Side-chain requirements of a minibinder for a YCII-related protein

The site on this YCII-related domain-containing protein, from the Terrabacteria group, posed a mixed chemical problem. Its largely helical surface set isoleucine, leucine and valine among hydroxyl groups and long, positively charged side chains, so a binder had to cover the nonpolar atoms while accommodating their polar neighbours. All structures here were predicted, and every binding outcome was computed from them rather than measured.

Target sequence: MADAGLFVGFGDPVRGRESQALELFNETIRYYSRLQEEGEIESFEPVFLEPHGGDLGGFILIRGDAEKLSALRVSEEFTQFTIKASLCVDKFGVVAADMNERLQSQMAFYTEQIGAIG

Starting sequence of the 94-residue binder: SITASAPVKKGLRGFEAAVKGQDPGDPIIQAIATLYKKLVDALDKGDDKKVAKTLVKIYQRVDQAGSADLDRALNDLLLSFSDEDVDELLELLN

Structure prediction before any mutation:
């Protein structure tokens, strides 16, 4: 089970670019599906959030191998998708994420640091 | 052609200011500063393919820099383009 991820977050479509944002989202889903079939990512989960007054409208959580995700993030094809997203939606961003065993390691480290200070 | 309209010029000034706020000795920042000048030149000349290619390179270097200020300034610049110019950019980036 993967313990690294890429959090692909976005707000609302830019006014007047709703059709382009939808088309790009569908293309992105097809692209990530291909990456999964090729073994470049383990999985991805698209999520649209209900209105809540905050900036986040939705996200796609990509899971995979840390080194493969690092390489993917800087690849030309991935960058073309992310810059196109930045043209179509507000608050777009890609952030590395830790989960499962990497998350547990971070929690253990923080617990040690608190004890050492204390 | 893709033009430096008033909103784009404001976005360019904001991005330039964010770059100047970074460590001038950092090679990544130096690369971004060079690419910024190429972007401005491409906009002045109406060279749409070079505008698109230079924006991709800037995006990659800004991501590599890991600066929240640069990220925000780049996003503001990208969102400053008119709908017509965004349509052209989306086509050029395919």
């Amino acid at each position: 089970m993967a313990d690294a991820g890429l959090f692909v977050g976005f707000g609302d479509p830019v006014r007047g670019r709703e059709s382009q944002a939808l088309e790009l989202f569908n293309e992105t889903i097809r692209y990530y599906s291909r990456l999964q079939e090729e073994g470049e990512i383990e999985s991805f989960e698209p999520v649209f959030l209900e209105p809540h007054g905050g900036d986040l409208g939705g996200f796609i959580l990509i899971r995979g191998d840390a080194e493969k995700l690092s390489a993917l993030r800087v690849s030309e094809e991935f960058t073309q998708f992310t810059i196109k997203a930045s043209l179509c939606v507000d608050k777009f961003g890609v952030v590395a994420a830790d989960m499962n065993e990497r998350l547990q390691s971070q929690m253990a480290f923080y617990t040690e640091q608190i004890g050492a200070i204390g | 052609s893709i033009t430096a309209s008033a909103p784009v010029k404001k976005g360019l000034r904001g991005f330039e200011a964010a770059v100047k706020g970074q460590d001038p000795g950092d090679p990544i920042i130096q690369a971004i500063a060079t690419l910024y000048k190429k972007l401005v030149d491409a906009l002045d000349k109406g060279d749409d393919k070079k505008v698109a290619k230079t924006l991709v390179k800037i995006y990659q270097r800004v991501d590599q820099a890991g600066s929240a200020d640069l990220d925000r300034a780049l996003n503001d610049l990208l969102l400053s383009f008119s709908d017509e110019d965004v349509d052209e950019l989306l086509e050029l980036l395919n």

In the starting model, binder helix 3 faced target Arg73, Thr79, Thr82 and Ile83. Helix 4 met Ile83, Leu87 and the backbone of Phe92, while helix 5 lay across Arg17, Gln20, Lys84 and Leu87. Each design was made from, and compared with, the parent sequence, meaning the best one up to that point.

Design 1. V86P replaced a helix 5 valine that rested against target Arg17 and Leu87. It was predicted to impair binding severely and was dropped. Proline touched only Arg17, and the losses spread: binder Leu78 left Leu87, while binder Tyr59 and Phe81 lost their hydrogen bonds to the target. Proline lacks an amide hydrogen and constrains the backbone, so it probably disturbed the seating of the helix.

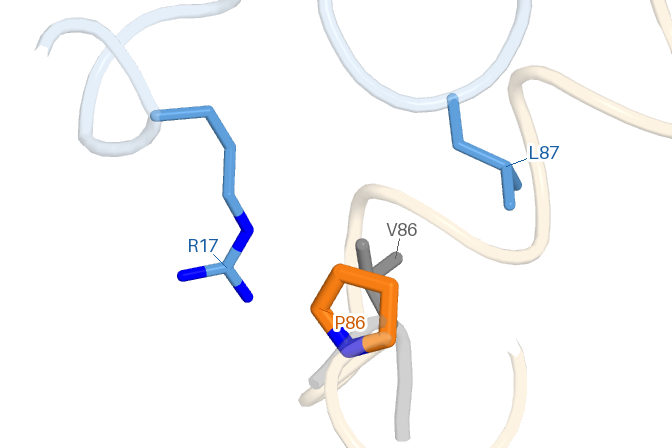
V86P is shown with the old side chain in gray, the new one in orange, and target Arg17 and Leu87 in blue. Dashes in these pictures mark polar contacts in a single prediction; a bond that most other predictions lack is treated as absent in the text.

Design 2. D83E changed the helix 5 aspartate that formed a salt bridge with target Arg17, and N94Y changed the terminal asparagine that hydrogen-bonded to target Lys84. The result was a much poorer predicted binder and was set aside. Glu83 only grazed target Gly16, Arg17 and Gln20, and Tyr94 lay against target Glu27. Both polar links were gone, and either loss could have been responsible.

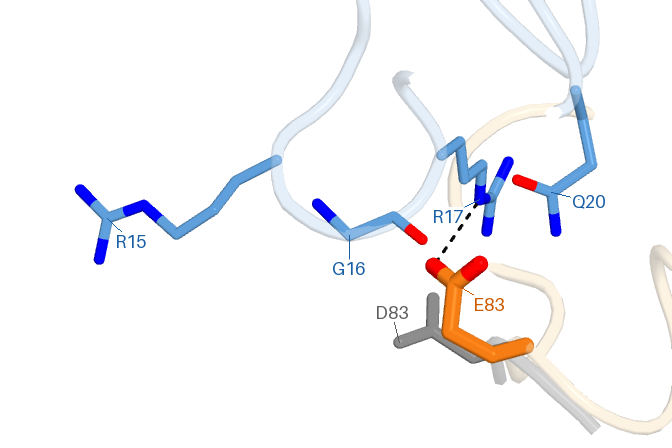
D83E is shown with target Arg15, Gly16, Arg17 and Gln20.

Design 3. L55V and D63L both fell in helix 3, where Leu55 had brushed target Ile83 and Asp63 had formed a salt bridge with target Arg73. The pair was predicted to diminish binding and was not kept. Val55 settled against Ile83, Leu63 leaned on Arg73, and binder Asn75 gained a hydrogen bond to target Ser86. These contacts may not have repaid the lost salt bridge, though neither mutation was tested alone.

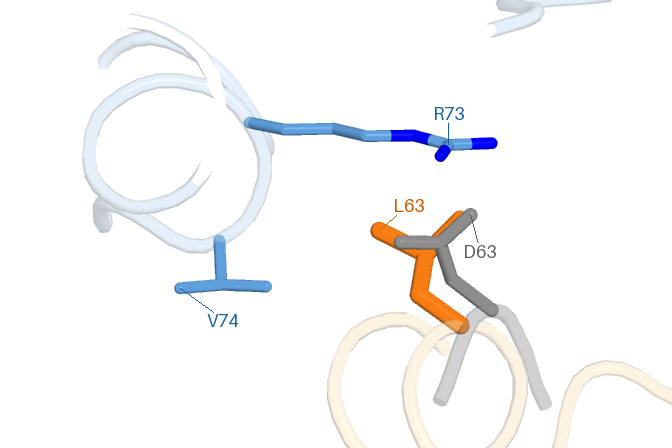
D63L is shown with target Arg73 and Val74.

Design 4. V56R altered a helix 3 valine in light contact with target Thr79 and Ile83, and L78Q altered a helix 4 leucine that covered target Ile83 and Leu87. Together they were predicted to impair binding greatly and were discarded. The binder could not be placed reliably, leaving no new contacts to interpret. Burying a charge or an amide against this nonpolar patch was plausibly costly.

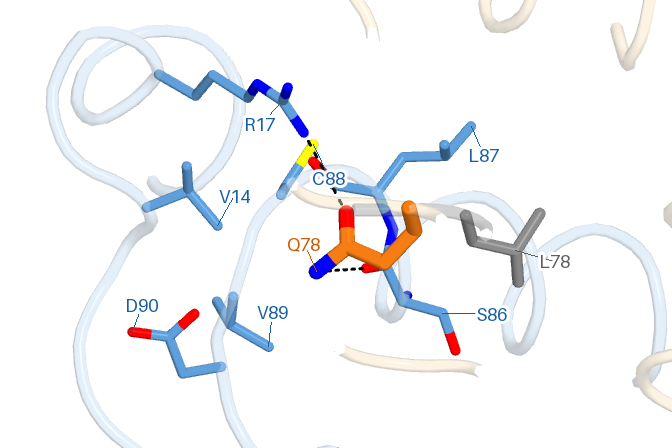
L78Q is shown with target Val14, Arg17 and Ser86 through Asp90.

Design 5. D63T substituted threonine for the helix 3 aspartate paired with target Arg73. It was predicted to improve binding, and this design became the parent sequence. Thr63 nestled against both Arg73 and Val74, and binder Gln64 also reached Val74. A short, branched, neutral side chain apparently fitted well enough to outweigh the salt bridge. Binder Asn75 gained a hydrogen bond to target Ser86 too, but that had not been enough in design 3.

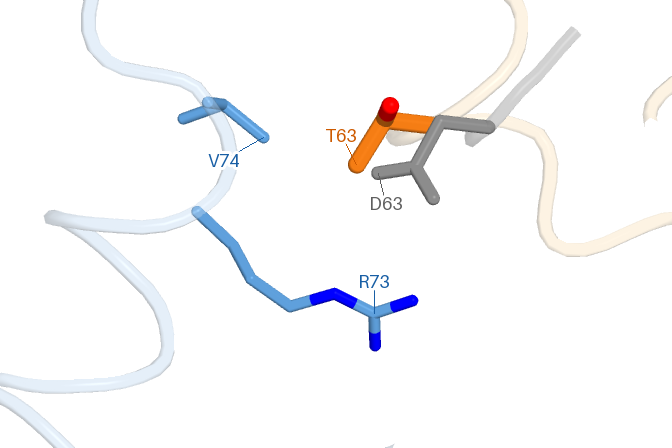
D63T is shown with target Arg73 and Val74.

Design 6. Q60R replaced a helix 3 glutamine that touched target Thr79 and hydrogen-bonded to the backbone of target Val74. Predicted binding was essentially unchanged, so the parent sequence stood. Arg60 preserved both interactions and added contact with target Glu76, while binder Val56 closed on target Ile83. Either long hydrogen-bond donor seemed able to fill this role.

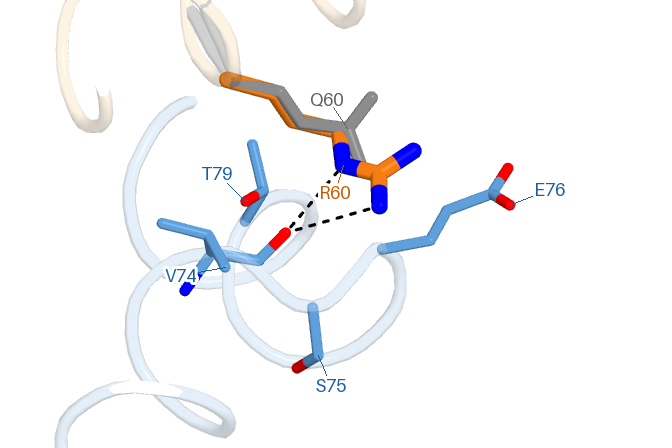
Q60R is shown with target Val74, Ser75, Glu76 and Thr79.

Design 7. V86M and L89S changed helix 5 residues that both sat against target Leu87, with Val86 also meeting target Arg17. This was a far poorer predicted binder, and neither mutation was retained. Met86 kept the valine's partners and added target Gln20, but Ser89 scarcely reached Leu87, and binder Leu90 lost target Cys88. Uncovering Leu87 was a plausible cause, as was crowding by the longer methionine.

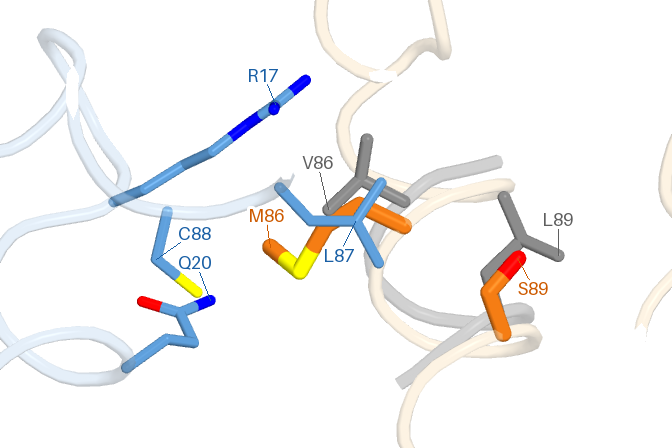
V86M and L89S are shown with target Arg17, Gln20, Leu87 and Cys88.

Design 8. E88I exchanged a helix 5 glutamate that had no persistent contact with the target. The mutation was predicted to boost binding and entered the parent sequence. Ile88 found no partner either. Elsewhere, binder Val56 and Leu78 gained contacts with target Ile83 and Ser86, respectively, while binder Tyr59, Gln64 and Leu90 lost theirs with Ser86, Val74 and Leu87. These mixed shifts did not explain the gain, which may have arisen indirectly through the binder's own fold.

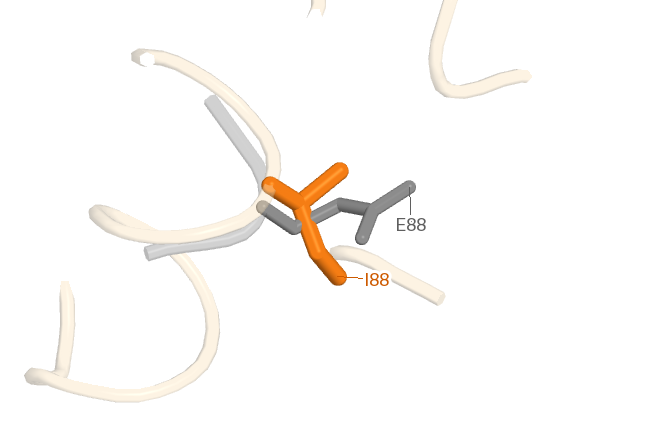
E88I is shown with no target residue near enough to draw.

Design 9. F81M changed a residue in the loop before helix 5 whose backbone hydrogen-bonded to target Arg17. The design was a comparable predicted binder and was not adopted. Met81 maintained that bond, although binder Asn75 lost its own to the backbone of target Phe92. A contact made through the main chain presumably had little need of the aromatic ring.

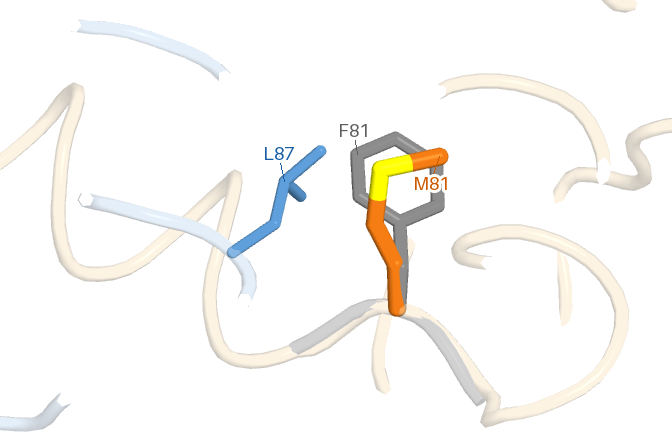
F81M is shown with target Leu87.

Design 10. T63E put an acid in place of the helix 3 threonine lying against target Arg73 and Val74. It was predicted to impair binding, so threonine stayed. Glu63 formed a salt bridge with Arg73, and binder Tyr59 regained its hydrogen bond to target Ser86, but the Val74 contact disappeared. As in design 5, close fit appeared to matter more here than charge pairing.

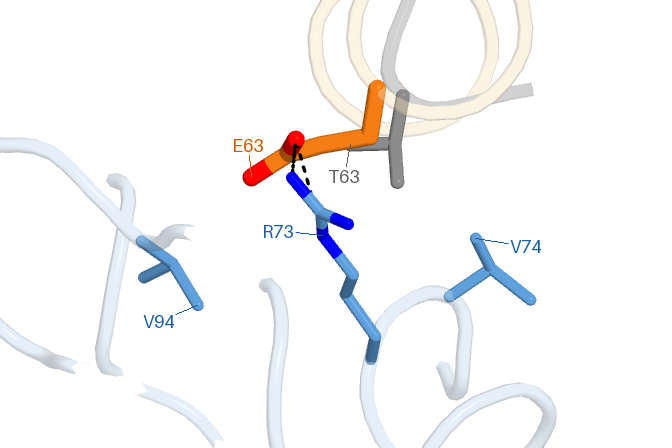
T63E is shown with target Arg73, Val74 and Val94.

Design 11. V51I enlarged a helix 3 valine that did not regularly touch the target. Predicted binding held level, and the parent sequence kept valine. Ile51 likewise stayed out of the interface, where one extra methylene group was probably easy to accommodate.

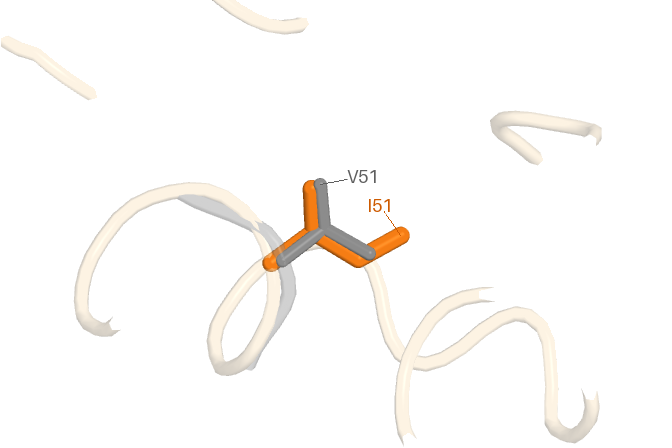
V51I is shown without target residues, none being close enough.

Design 12. F81A removed the ring from the loop residue whose main chain bonded to target Arg17. It made little difference to predicted binding and was not carried forward. Ala81 retained the backbone bond, though binder Asp87 lost its hydrogen bond to target Gln20. Together with design 9, this suggested that side-chain size at position 81 mattered little to the interface.

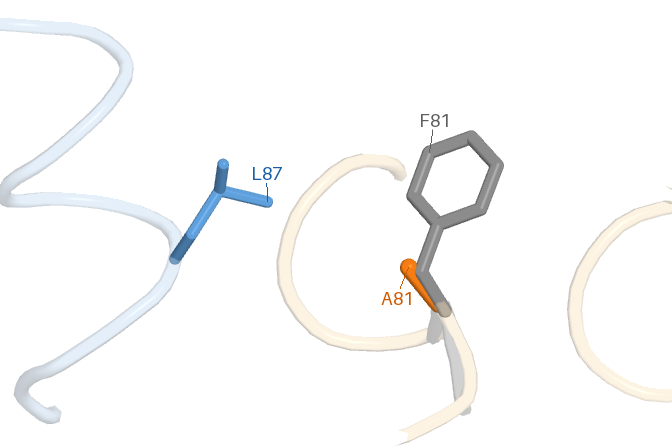
F81A is shown with target Leu87.

Design 13. Y59Q replaced a helix 3 tyrosine spanning target Thr79, Thr82 and Ile83, while R72E reversed a helix 4 charge that had no lasting target partner. The combination was a better predicted binder and became the parent sequence. Gln59 touched the same residues as tyrosine and Glu72 remained unengaged, so the contacts offered no explanation. A slimmer polar side chain may have suited the threonines, or added negative charge may have complemented the site's basic residues. Neither mutation could be credited alone.

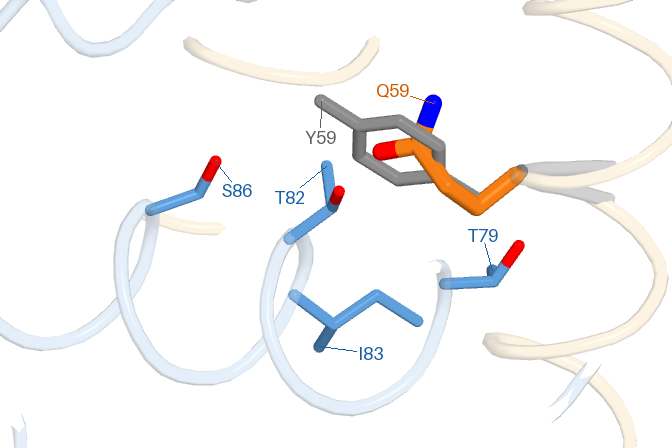
Y59Q is shown with target Thr79, Thr82, Ile83 and Ser86.

Design 14. R13E reversed the charge of a helix 1 arginine outside the interface. The effect on predicted binding was negligible, and arginine remained. Glu13 made no consistent target contact either, suggesting that simply making the binder more negative was not enough to help.

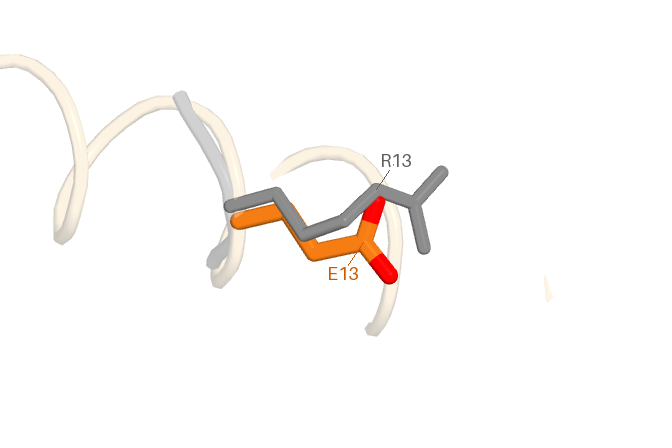
R13E is shown with no target residue within drawing range.

Design 15. Q64R changed a helix 3 glutamine that lay against target Val74. The design matched the parent sequence closely in predicted binding and did not replace it. Arg64 met the same valine, probably because both side chains offer a run of methylene groups beneath their different polar tips.

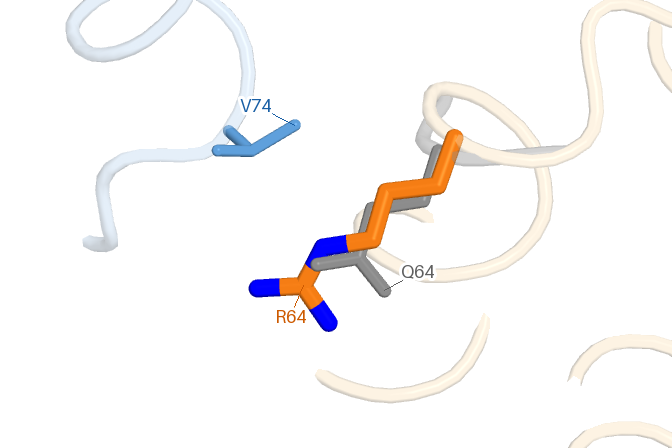
Q64R is shown with target Val74.

Design 16. L90W placed tryptophan where a helix 5 leucine had contacted target Gln20, Lys84 and Cys88. It was predicted neither to boost nor to diminish binding appreciably, and leucine was retained. Trp90 held those contacts and extended to target Leu24. The position seemed to have room for a large ring without rewarding the added surface.

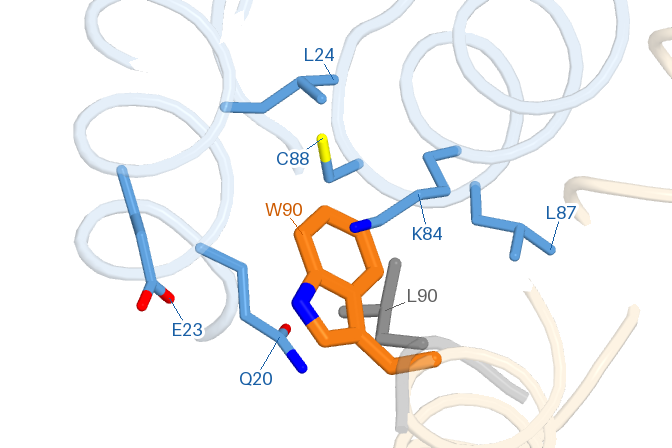
L90W is shown with target Gln20, Glu23, Leu24, Lys84, Leu87 and Cys88.

Design 17. T63Q introduced a longer neutral side chain where the helix 3 threonine touched target Arg73 and Val74. This poorer predicted binder was set aside. Gln63 lay along Arg73 and hydrogen-bonded to it but missed Val74. Binder Leu90 regained target Leu87, while binder Asp87 lost its bond to target Gln20. Since glutamine and glutamate both fell short of threonine, shape was a likelier explanation than charge alone.

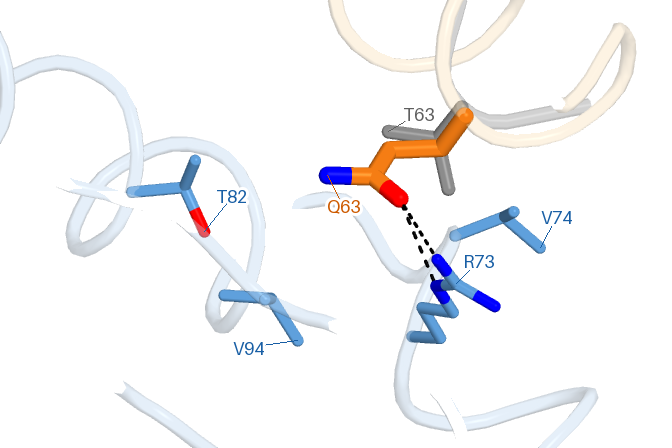
T63Q is shown with target Arg73, Val74, Thr82 and Val94.

The best sequence overall was design 13, which carried Y59Q, D63T, R72E and E88I. It was a far better predicted binder than the starting sequence, and its interface was modelled with confidence.

Final sequence: SITASAPVKKGLRGFEAAVKGQDPGDPIIQAIATLYKKLVDALDKGDDKKVAKTLVKIQQRVTQAGSADLDEALNDLLLSFSDEDVDILLELLN

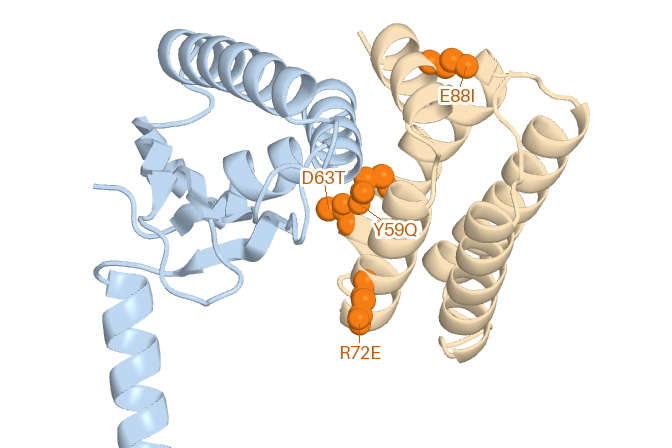
The final complex is shown with the target in pale blue, the binder in pale orange, and side chains that differ from the start as orange spheres.

Overall, the predictions favored nonpolar cover for target Ile83 and Leu87, supplied by binder Val56, Leu78, Val86, Leu89 and Leu93, with leucine or tryptophan alongside at position 90. Polar links surrounded this core, including binder Asp83 to target Arg17 and binder Asn94 to target Lys84. At binder position 63 they favored compact threonine, the only residue tried that engaged both target Arg73 and Val74. They also favored Ile88, and Gln59 together with Glu72, for reasons the contacts left open. Binder positions 60 and 64 accepted glutamine or arginine, and position 81, which bonded through its backbone, accepted large or small side chains.

The predictions argued against proline at binder position 86, and against acids or glutamine at 63. They also strongly disfavored the paired mutations that put polar residues into the nonpolar core or removed the Asp83 and Asn94 links together, although the share of each mutation in those losses remained unknown.